# A nanobody against a putative zinc ribbon protein

The target, a putative zinc ribbon protein from *Sinobacterium caligoides*: MTVGADMDKKSKNKLRKKAAAAELRKNIEPMDKVNWSDSSKNSYAYESPVRNAYIDSAYRCTKCHQVAVFSAKAQKYTYEVKKSYICQYRTLCPECYYSLKNLVNMVNGFEELWAKENESTKHTAPYIIEWLDALQQFPKYGKKANQAIINMLNNHISKNS

The starting binder, a 123-residue nanobody: QVQLVESGGGLVQAGGSLRLSCAASGSFSSIRTMGWYRQAPGKERELVAAISSGGNTEYADSVKGRFTISRDNAKNTVYLQMNSLKPEDTAVYYCNFRDSVRGLDGRTIENYWGKGTPVTVSS

A model of the two together, with the target as the first chain:
């Protein structure tokens, strides 16, 4: 049986309602609060008789400024599997969050390399300006960078001026 | 797969100027730093200048005020303007691109080097 372009208006409306209902069910997940972290079980949300489901939540990413959705499924995983605190909401879209994680790993790598340098090679290390670049990106994500390291790197660059 | 092509080297009298260029071809993930190194006979390769993707620059003490590094991200090209050249600047000059590898822990880089371009500054 084929669904054709010549469906009557009543049949088209029925299909739209069915599609809308299916889409709505994708946007809701039940809360299993027994699976919450200990800190979340101490929250007001744990005691609430009316907060019993996750519902898709729109937010604006701090980094790229695009609207993102913290889906009900992602919320369930975040609070019930990863055990994050229930009042901790996203400020970054998934792509920007991943970029921030890579940025943090990059900075940690520079710190490890720096610890291995002797004094005669520190001012010529090939990653000094990359490390400074990375630290300067943190405010774009709404995060603070280690200012002591920024000052130290700028001093190394100045001494070589 | 990646190739760096240097140009602009040669023979010049002291006090003269040269402009080095290094164009990159091939696939890059994200170029962190473009730079110039030099090696004179019997000496170790040394940093001359480097420029980061964010525009931070670094110069060797011996070239500050005389050399200027710049980059053209659209062409994946780095330039070194060398003014007030001295005989001590005589060396083979190498360009270097430091490219990050996406999808790993954010720490992995690939270093790409050119074949080098000779610069001779006569007195």
């Amino acid at each position: 049986m084929t669904v054709g372009a010549d469906m009557d208006k009543k049949s088209k409306n029925k299909l739209r309602k069915k599609a809308a209902a299916a889409e709505l069910r994708k946007n809701i997940e039940p809360m299993d609060k027994v699976n919450w972290s200990d800190s979340s079980k101490n929250s007001y949300a744990y005691e609430s008789p009316v907060r019993n489901a996750y519902i898709d939540s729109a937010y604006r990413c701090t980094k790229c400024h695009q609207v993102a959705v913290f889906s009900a499924k992602a919320q369930k995983y975040t609070y019930e599997v990863k055990k994050s605190y229930i009042c901790q909401y996203r400020t970054l879209c998934p792509e920007c969050y991943y970029s921030l994680k890579n940025l943090v790993n990059m900075v940690n790598g520079f710190e490890e390399l720096w610890a291995k340098e002797n004094e005669s090679t520190k001012h010529t290390a090939p990653y000094i300006i990359e490390w400074l670049d990375a630290l300067q990106q943190f405010p774009k994500y709404g995060k603070k960078a280690n200012q002591a390291i920024i000052n130290m790197l700028n001093n190394h660059i100045s001494k070589n001026s | 797969q990646v190739q760096l092509v240097e140009s602009g080297g040669g023979l010049v009298q002291a006090g003269g100027s040269l402009r080095l260029s290094c164009a990159a071809s091939g696939s890059f993930s994200s170029i962190r730093t473009m730079g110039w190194y030099r090696q004179a006979p019997g000496k170790e390769r040394e940093l001359v200048a480097a420029i980061s993707s964010g525009g931070n620059t670094e110069y060797a003490d011996s070239v500050k005020g005389r050399f200027t590094i710049s980059r053209d991200n659209a062409k994946n090209t780095v330039y070194l303007q060398m003014n007030s050249l001295k005989p001590e600047d005589t060396a083979v000059y190498y360009c270097n691109f430091r490219d990050s590898v996406r999808g790993l822990d954010g720490r992995t880089i690939e270093n790409y080097w050119g074949k080098g371009t000779p610069v001779t500054v006569s007195s």

The site is largely helical. Target Glu130 pairs with binder Arg32 and Arg98 and hydrogen-bonds to binder Thr33. The binder's CDR2 loop covers target Ile129 and hydrogen-bonds to target Asp133, while Arg107 in CDR3 forms a salt bridge with target Glu112. Numbering is sequential along each chain and follows no antibody scheme.

Nothing here is measured: all structures and effects on binding are computed predictions. Each candidate alters the best design so far, called the working design.

## 1. R107Y and N111D

With R107Y and N111D in place, the nanobody is predicted to bind far worse. In CDR3, Arg107 touches target Gly109, bonds to the backbone of target Asn105 and pairs with target Glu112, whereas binder Asn111 has no lasting partner. The candidate cannot be placed reliably. Losing the positive charge is a plausible cause, although the added aspartate may contribute.

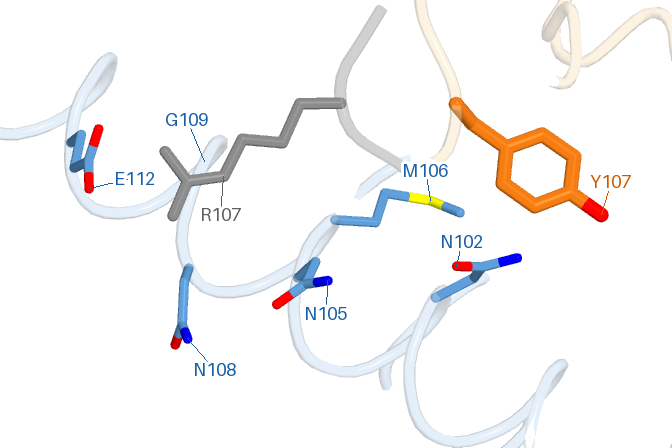
R107Y on the earlier pose near target Asn105 and Glu112, with the old side chain gray, the new one orange and target residues blue. These views use one predicted model apiece and draw its polar contacts as dashes; a bond that most other predictions lack is treated as absent in the text.

## 2. A50V and R98I

With A50V and R98I, modelled binding comes out much weaker than for the working design. Binder Ala50 only grazes target Ile129, but Arg98 in CDR3 forms a salt bridge with target Glu130. Isoleucine cannot replace that pairing, and valine may crowd CDR2. No dependable pose emerges to distinguish these explanations.

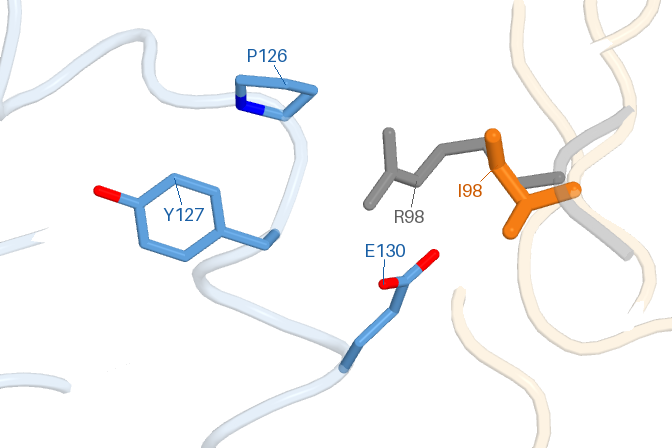
R98I on the earlier pose, beside target Pro126, Tyr127 and Glu130.

## 3. G54N and R107L

With G54N and R107L, the predicted association deteriorates sharply. Binder Gly54 bonds through its backbone to target Asp133, in a CDR2 conformation that may need glycine's flexibility. Leucine at binder position 107 removes the charge facing target Glu112. Either could matter, and the new contacts remain uncertain.

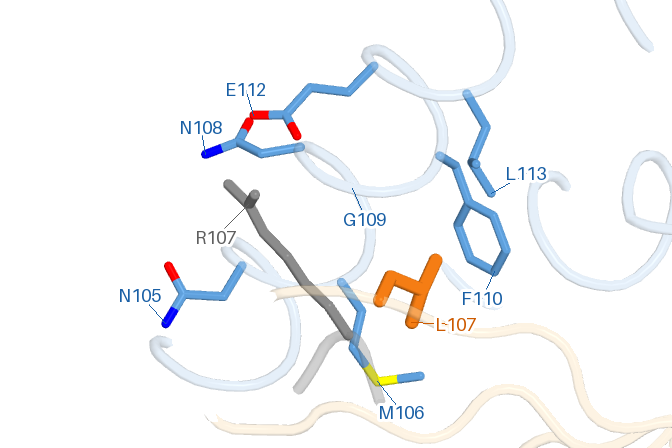
R107L near target Asn105, Gly109, Glu112 and Leu113.

## 4. R32L and S52H

The R32L and S52H candidate is expected to bind far less tightly than the working design. In CDR1, Arg32 rests against target Met106 and pairs with target Glu130. In CDR2, Ser52 touches target Ile129 and bonds to target Asp133. The candidate has no convincing placement, perhaps because it loses a charge and enlarges a closely fitted residue at once.

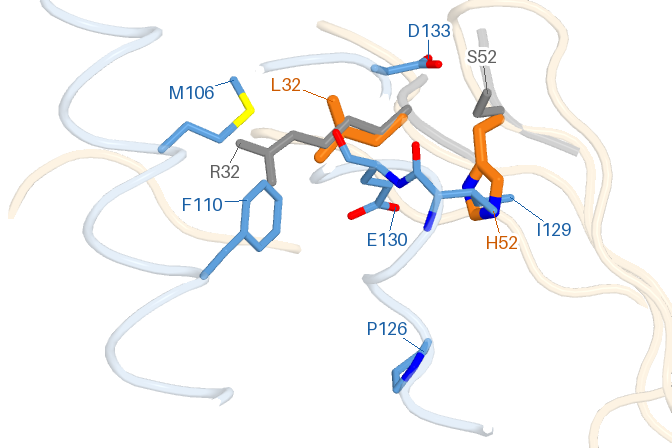
R32L and S52H on the earlier pose, near target Met106, Ile129, Glu130 and Asp133.

## 5. T33E

Introduced into the working design, T33E produces a large loss in predicted binding. Binder Thr33 lies against target Glu130 and hydrogen-bonds to it. The new geometry is unresolved, but this lone change replaces a hydroxyl donor with a longer, negative side chain beside a carboxylate. Repulsion is the likely explanation, possibly with crowding.

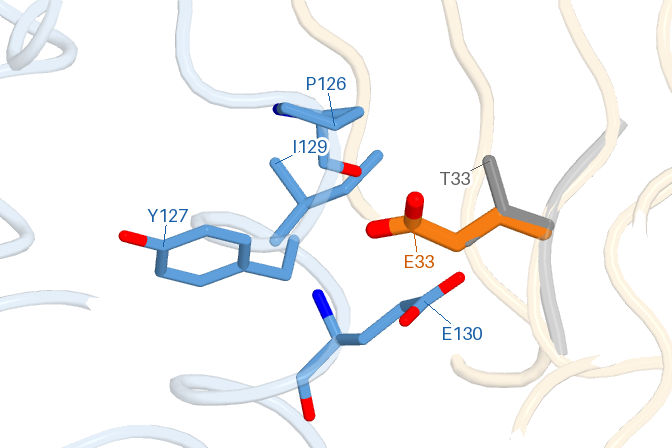
T33E on the earlier pose, beside target Ile129 and Glu130.

## 6. R98Y and R107Y

With R98Y and R107Y in place, the binder is predicted to bind worse. These CDR3 arginines pair with target Glu130 and Glu112, respectively. Tyrosine can donate a hydrogen bond but carries no positive charge, so it probably suits those acids less well. No trustworthy pose shows where the rings would settle.

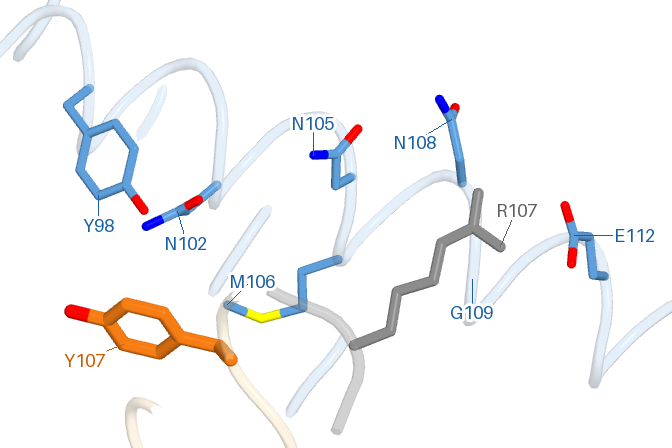
R107Y on the earlier pose, near target Asn105, Gly109 and Glu112.

## 7. I51W and Y59W

With I51W and Y59W, computed binding comes out far weaker. In CDR2, Ile51 only brushes target Ile129, and Tyr59 scarcely reaches target Asn160. Such marginal contacts do not explain the loss, and the candidate's position is uncertain. The bulky indoles may disturb the loop itself. The starting binder remains the working design.

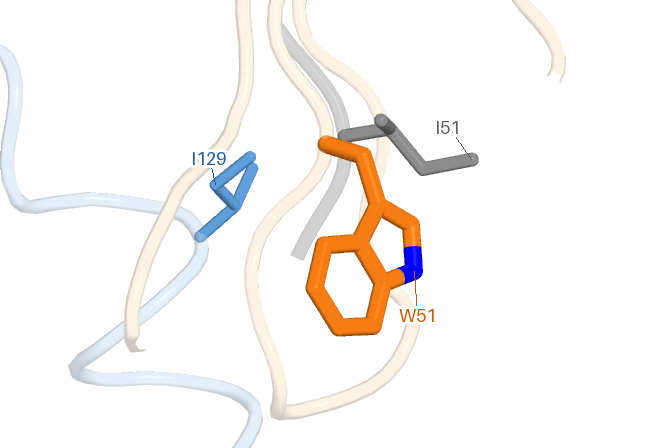
I51W on the earlier pose, with target Ile129.

## 8. T57N

With T57N, the predicted association improves. Threonine and asparagine at this CDR2 position both merely skim target Ile129 and Ile157. Elsewhere, binder Glu58 settles against target Ile129, while binder Ser53 loses its bond to target Asp133, and binder Lys64 and Arg98 lose packing against target Asn160 and Glu130, respectively. These contacts offer no clear reason for the gain. T57N is carried forward.

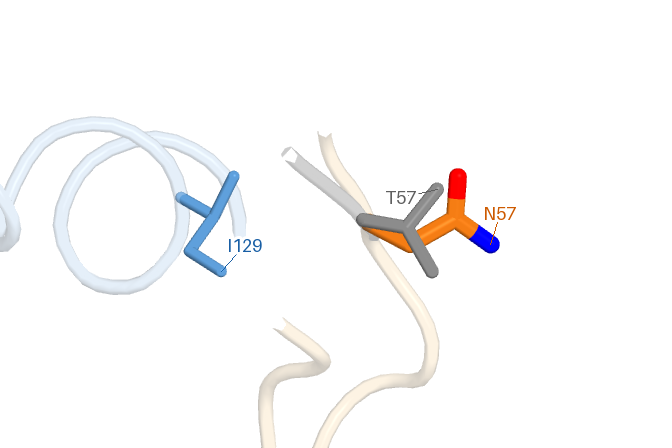
T57N beside target Ile129.

## 9. T33S and E58M

The T33S and E58M candidate is expected to bind more tightly than the working design. Binder Ser33 preserves threonine's hydrogen bond and packing with target Glu130. Binder Met58 keeps the contact with target Ile129 and adds target Thr124, while the backbone of binder Ser53 bonds to target Asp133. A flexible, nonpolar chain plausibly suits this patch better than glutamate, though neither change is tested alone. Both are kept.

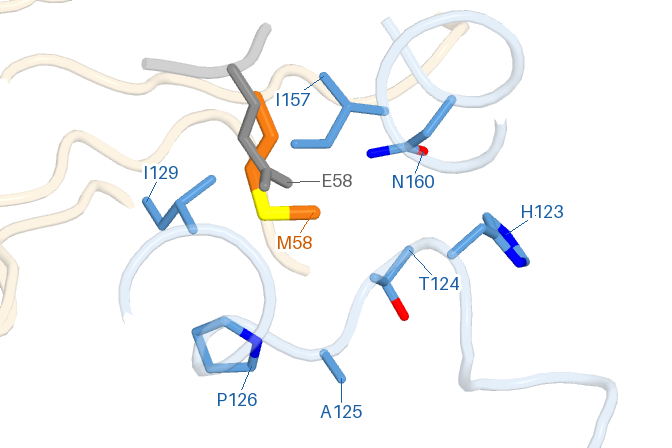
E58M among target Thr124, Ala125, Ile129 and Ile157.

## 10. D105E

Introduced into the working design, D105E produces essentially no net change in predicted binding. By this stage Asp105 in CDR3 has no persistent target contact, and the longer glutamate finds none. Binder Arg107 loses its salt bridge to target Glu112 without evident cost, which cautions against blaming earlier losses on that bridge alone. The change is not retained.

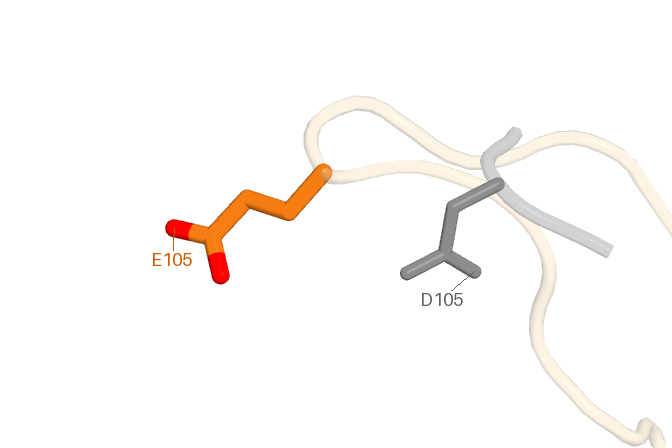
D105E with the old binder laid onto the new pose, and no target residue close enough to draw.

## 11. S33T and R98S

With S33T and R98S in place, the nanobody is predicted to bind worse. Binder Thr33 still hydrogen-bonds to target Glu130, but binder Ser98 hardly reaches it, giving up arginine's salt bridge and its packing against target Pro126. New contacts with target Ile128 and Asn160 do not compensate. The missing arginine is the likelier cause, although restoring threonine may also cost something.

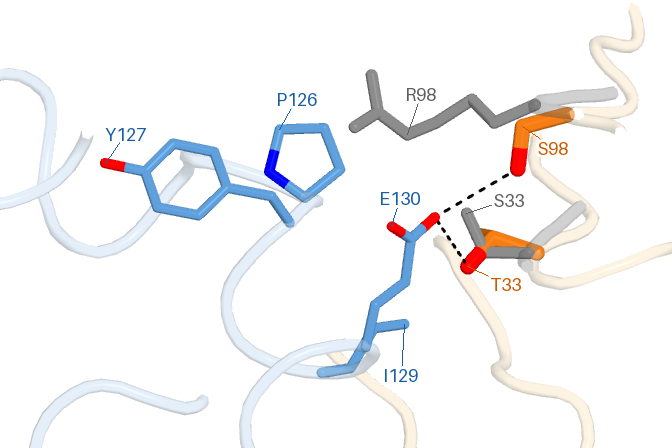
S33T and R98S near target Pro126 and Glu130.

## 12. S52Y and M58D

With S52Y and M58D, modelled binding comes out much weaker. Binder Ser52 and Met58 both lie against target Ile129, and the serine also bonds to target Asp133. No reliable arrangement is found for their replacements. Tyrosine may be too large for the serine's space, while aspartate would bring a charge to a mostly nonpolar surface.

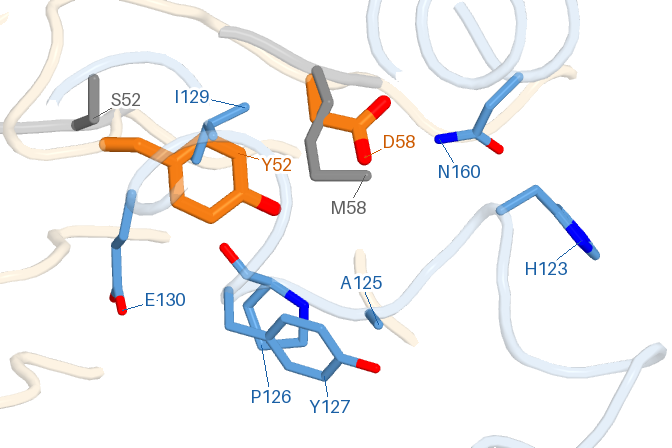
S52Y and M58D on the earlier pose, near target Ala125, Pro126 and Ile129.

## 13. N57T and M58L

With N57T and M58L, the predicted association holds about level. Binder position 57 stays marginal to the interface. Binder Leu58 keeps methionine's contacts with target Thr124 and Ile129 and adds target Ile128 and Ile157. Leucine thus appears acceptable, though its wider packing could be offsetting the loss of binder Asn57. The working design is unchanged.

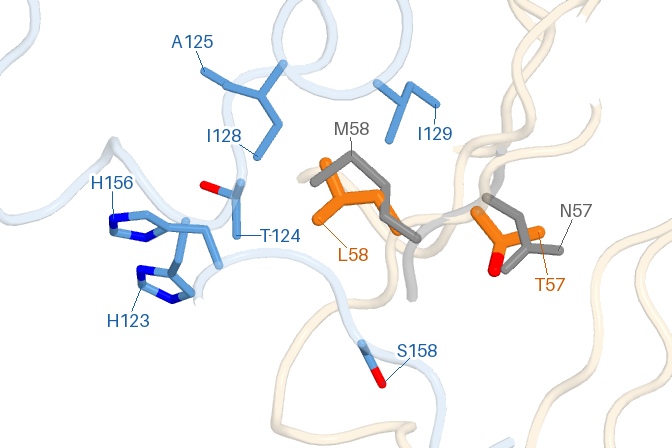
N57T and M58L near target Thr124, Ile128, Ile129 and Ser158.

## 14. Y59F and G106S

The Y59F and G106S candidate is expected to bind more tightly. Binder Tyr59 makes a backbone hydrogen bond to target Asn160; phenylalanine instead bonds backbone to backbone with target Ser158 and lies against target Lys159 and Asn160. In CDR3, where Gly106 has no stable partner, serine touches target Met106 and Phe110 and bonds to their backbone.

Binder Asn56 and Asp61 also gain bonds to target Lys159 and Ser158, respectively. Either region could account for the improvement, and both changes are carried forward.

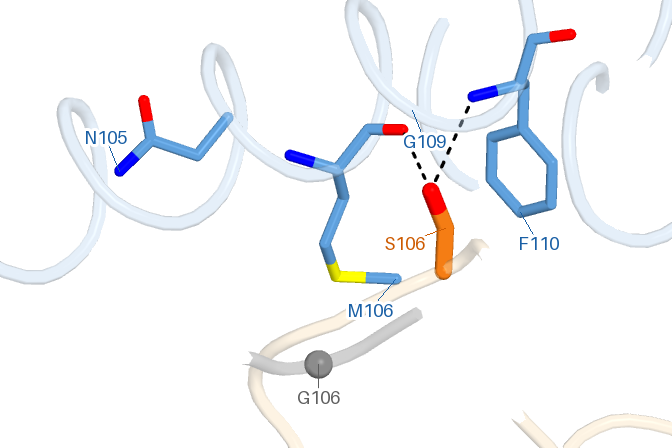
G106S near target Met106 and Phe110, with the old binder laid onto the new pose.

## 15. M58F and R98N

Introduced into the working design, M58F and R98N produce a large loss in predicted binding. The pose shifts: binder Phe58 retains target Ile129 and Ile157 but trades target Thr124 and Ala125 for Leu132. Binder Asn98 only grazes target Pro126 and Glu130. Although binder Arg32 takes up a salt bridge to that glutamate, the missing arginine, the rigid ring or both apparently outweigh it.

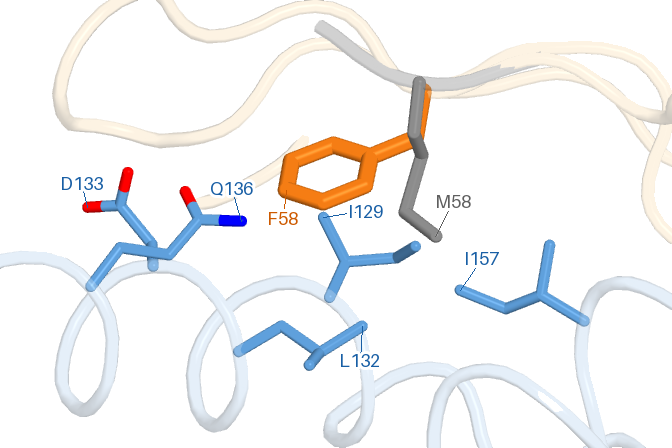
M58F near target Ile129, Leu132 and Ile157, with the old binder laid onto the new pose.

## 16. N56D and F59N

With N56D and F59N in place, the binder is predicted to bind far worse. Binder Asn56 hydrogen-bonds to target Asp133, Gln136 and Lys159. In the shifted pose, aspartate instead meets target Arg16 and Lys17, binder Asn59 has no lasting contact, and binder Ser52 and Ser53 release target Asp133. Replacing an amide donor with a carboxylate probably repels that acid, and losing the phenyl ring may add to the cost.

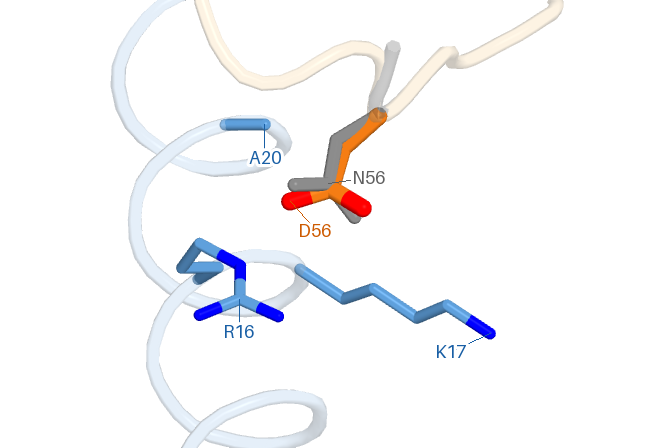
N56D near target Arg16, Lys17 and Ala20, with the old binder laid onto the new pose.

## 17. S33R and L104W

With S33R and L104W, computed binding comes out weaker. Binder Arg33 replaces serine's hydrogen bond to target Glu130 with a salt bridge and reaches target Pro126 and Ile129. Binder position 104 trades target Asn102 for Met106. Meanwhile, binder Leu47 leaves target Thr124, and CDR2 loses bonds to target Ser158 and Lys159. The larger side chains may gain local contacts at the expense of the overall fit.

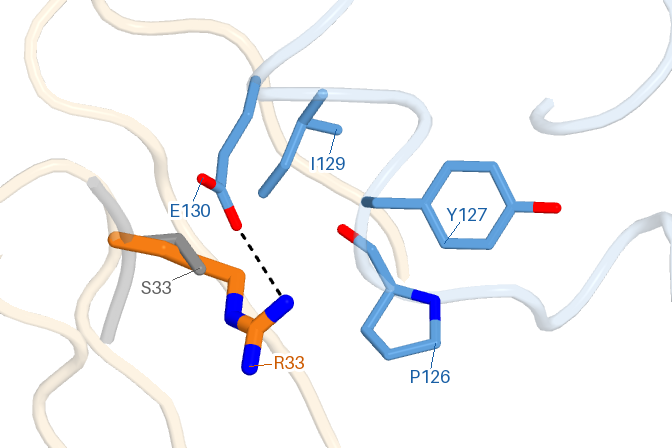
S33R beside target Pro126, Ile129 and Glu130.

## 18. R32S and S52W

With R32S and S52W, the predicted association deteriorates. The nanobody adopts a different pose, in which binder Ser32 keeps contact with target Glu130 and adds a hydrogen bond. Binder Trp52 abandons serine's partners, target Ile129 and Asp133, for target Phe110, Pro126, Tyr127 and Glu130. The indole probably cannot fit the original arrangement, though its effect is not isolated.

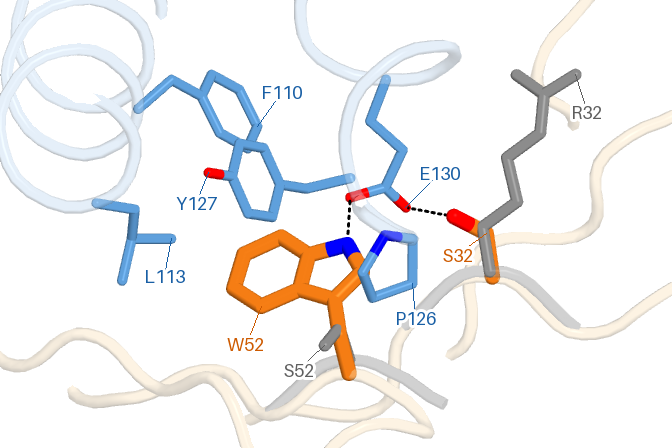
R32S and S52W near target Phe110, Tyr127 and Glu130, with the old binder laid onto the new pose.

## What the target asks of a binder

The best design is candidate 14, which carries T33S, T57N, E58M, Y59F and G106S. It is predicted to bind far better than the starting nanobody, through a confidently modelled interface.

Its sequence: QVQLVESGGGLVQAGGSLRLSCAASGSFSSIRSMGWYRQAPGKERELVAAISSGGNNMFADSVKGRFTISRDNAKNTVYLQMNSLKPEDTAVYYCNFRDSVRGLDSRTIENYWGKGTPVTVSS

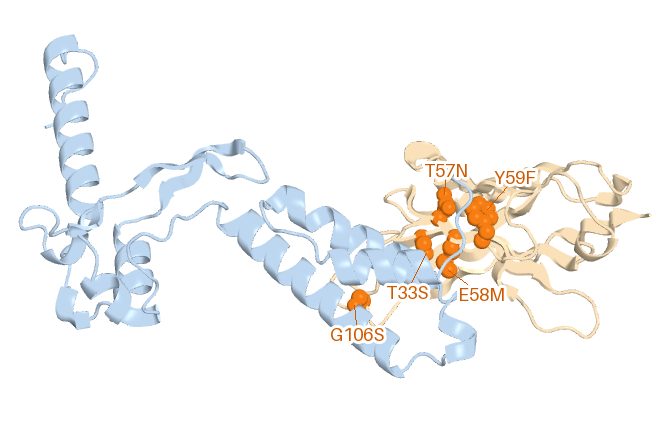
The final complex, with the target pale blue, the binder pale orange and side chains that differ from the start as orange spheres.

The predictions favor compact hydrogen-bonding groups around target Glu130 and Asp133. On the binder, that means a small hydroxyl side chain at 33, serine at 52, the backbone of Ser53 and Gly54, and a neutral amide at 56. Binder Arg98 supplies positive charge for target Glu130, as binder Arg107 does for target Glu112. Every candidate replacing either arginine fares worse, although each also carries another change.

Beside this polar center, the patch around target Ile129 and Ile157 favors a nonpolar, nonaromatic chain at binder position 58, either methionine or leucine. At the edges, binder Phe59 and Ser106 are favored as a pair, engaging the target's C-terminal loop and the helix bearing target Met106. Binder Asn57 helps when introduced alone, for no evident structural reason.

The predictions disfavor acids at binder positions 33, 56 and 58, bulky rings at 51 and 52, and loss of the CDR3 arginines, with only the acid at 33 tested in isolation. They also give little reward to new contacts that displace the existing CDR2 hydrogen bonds.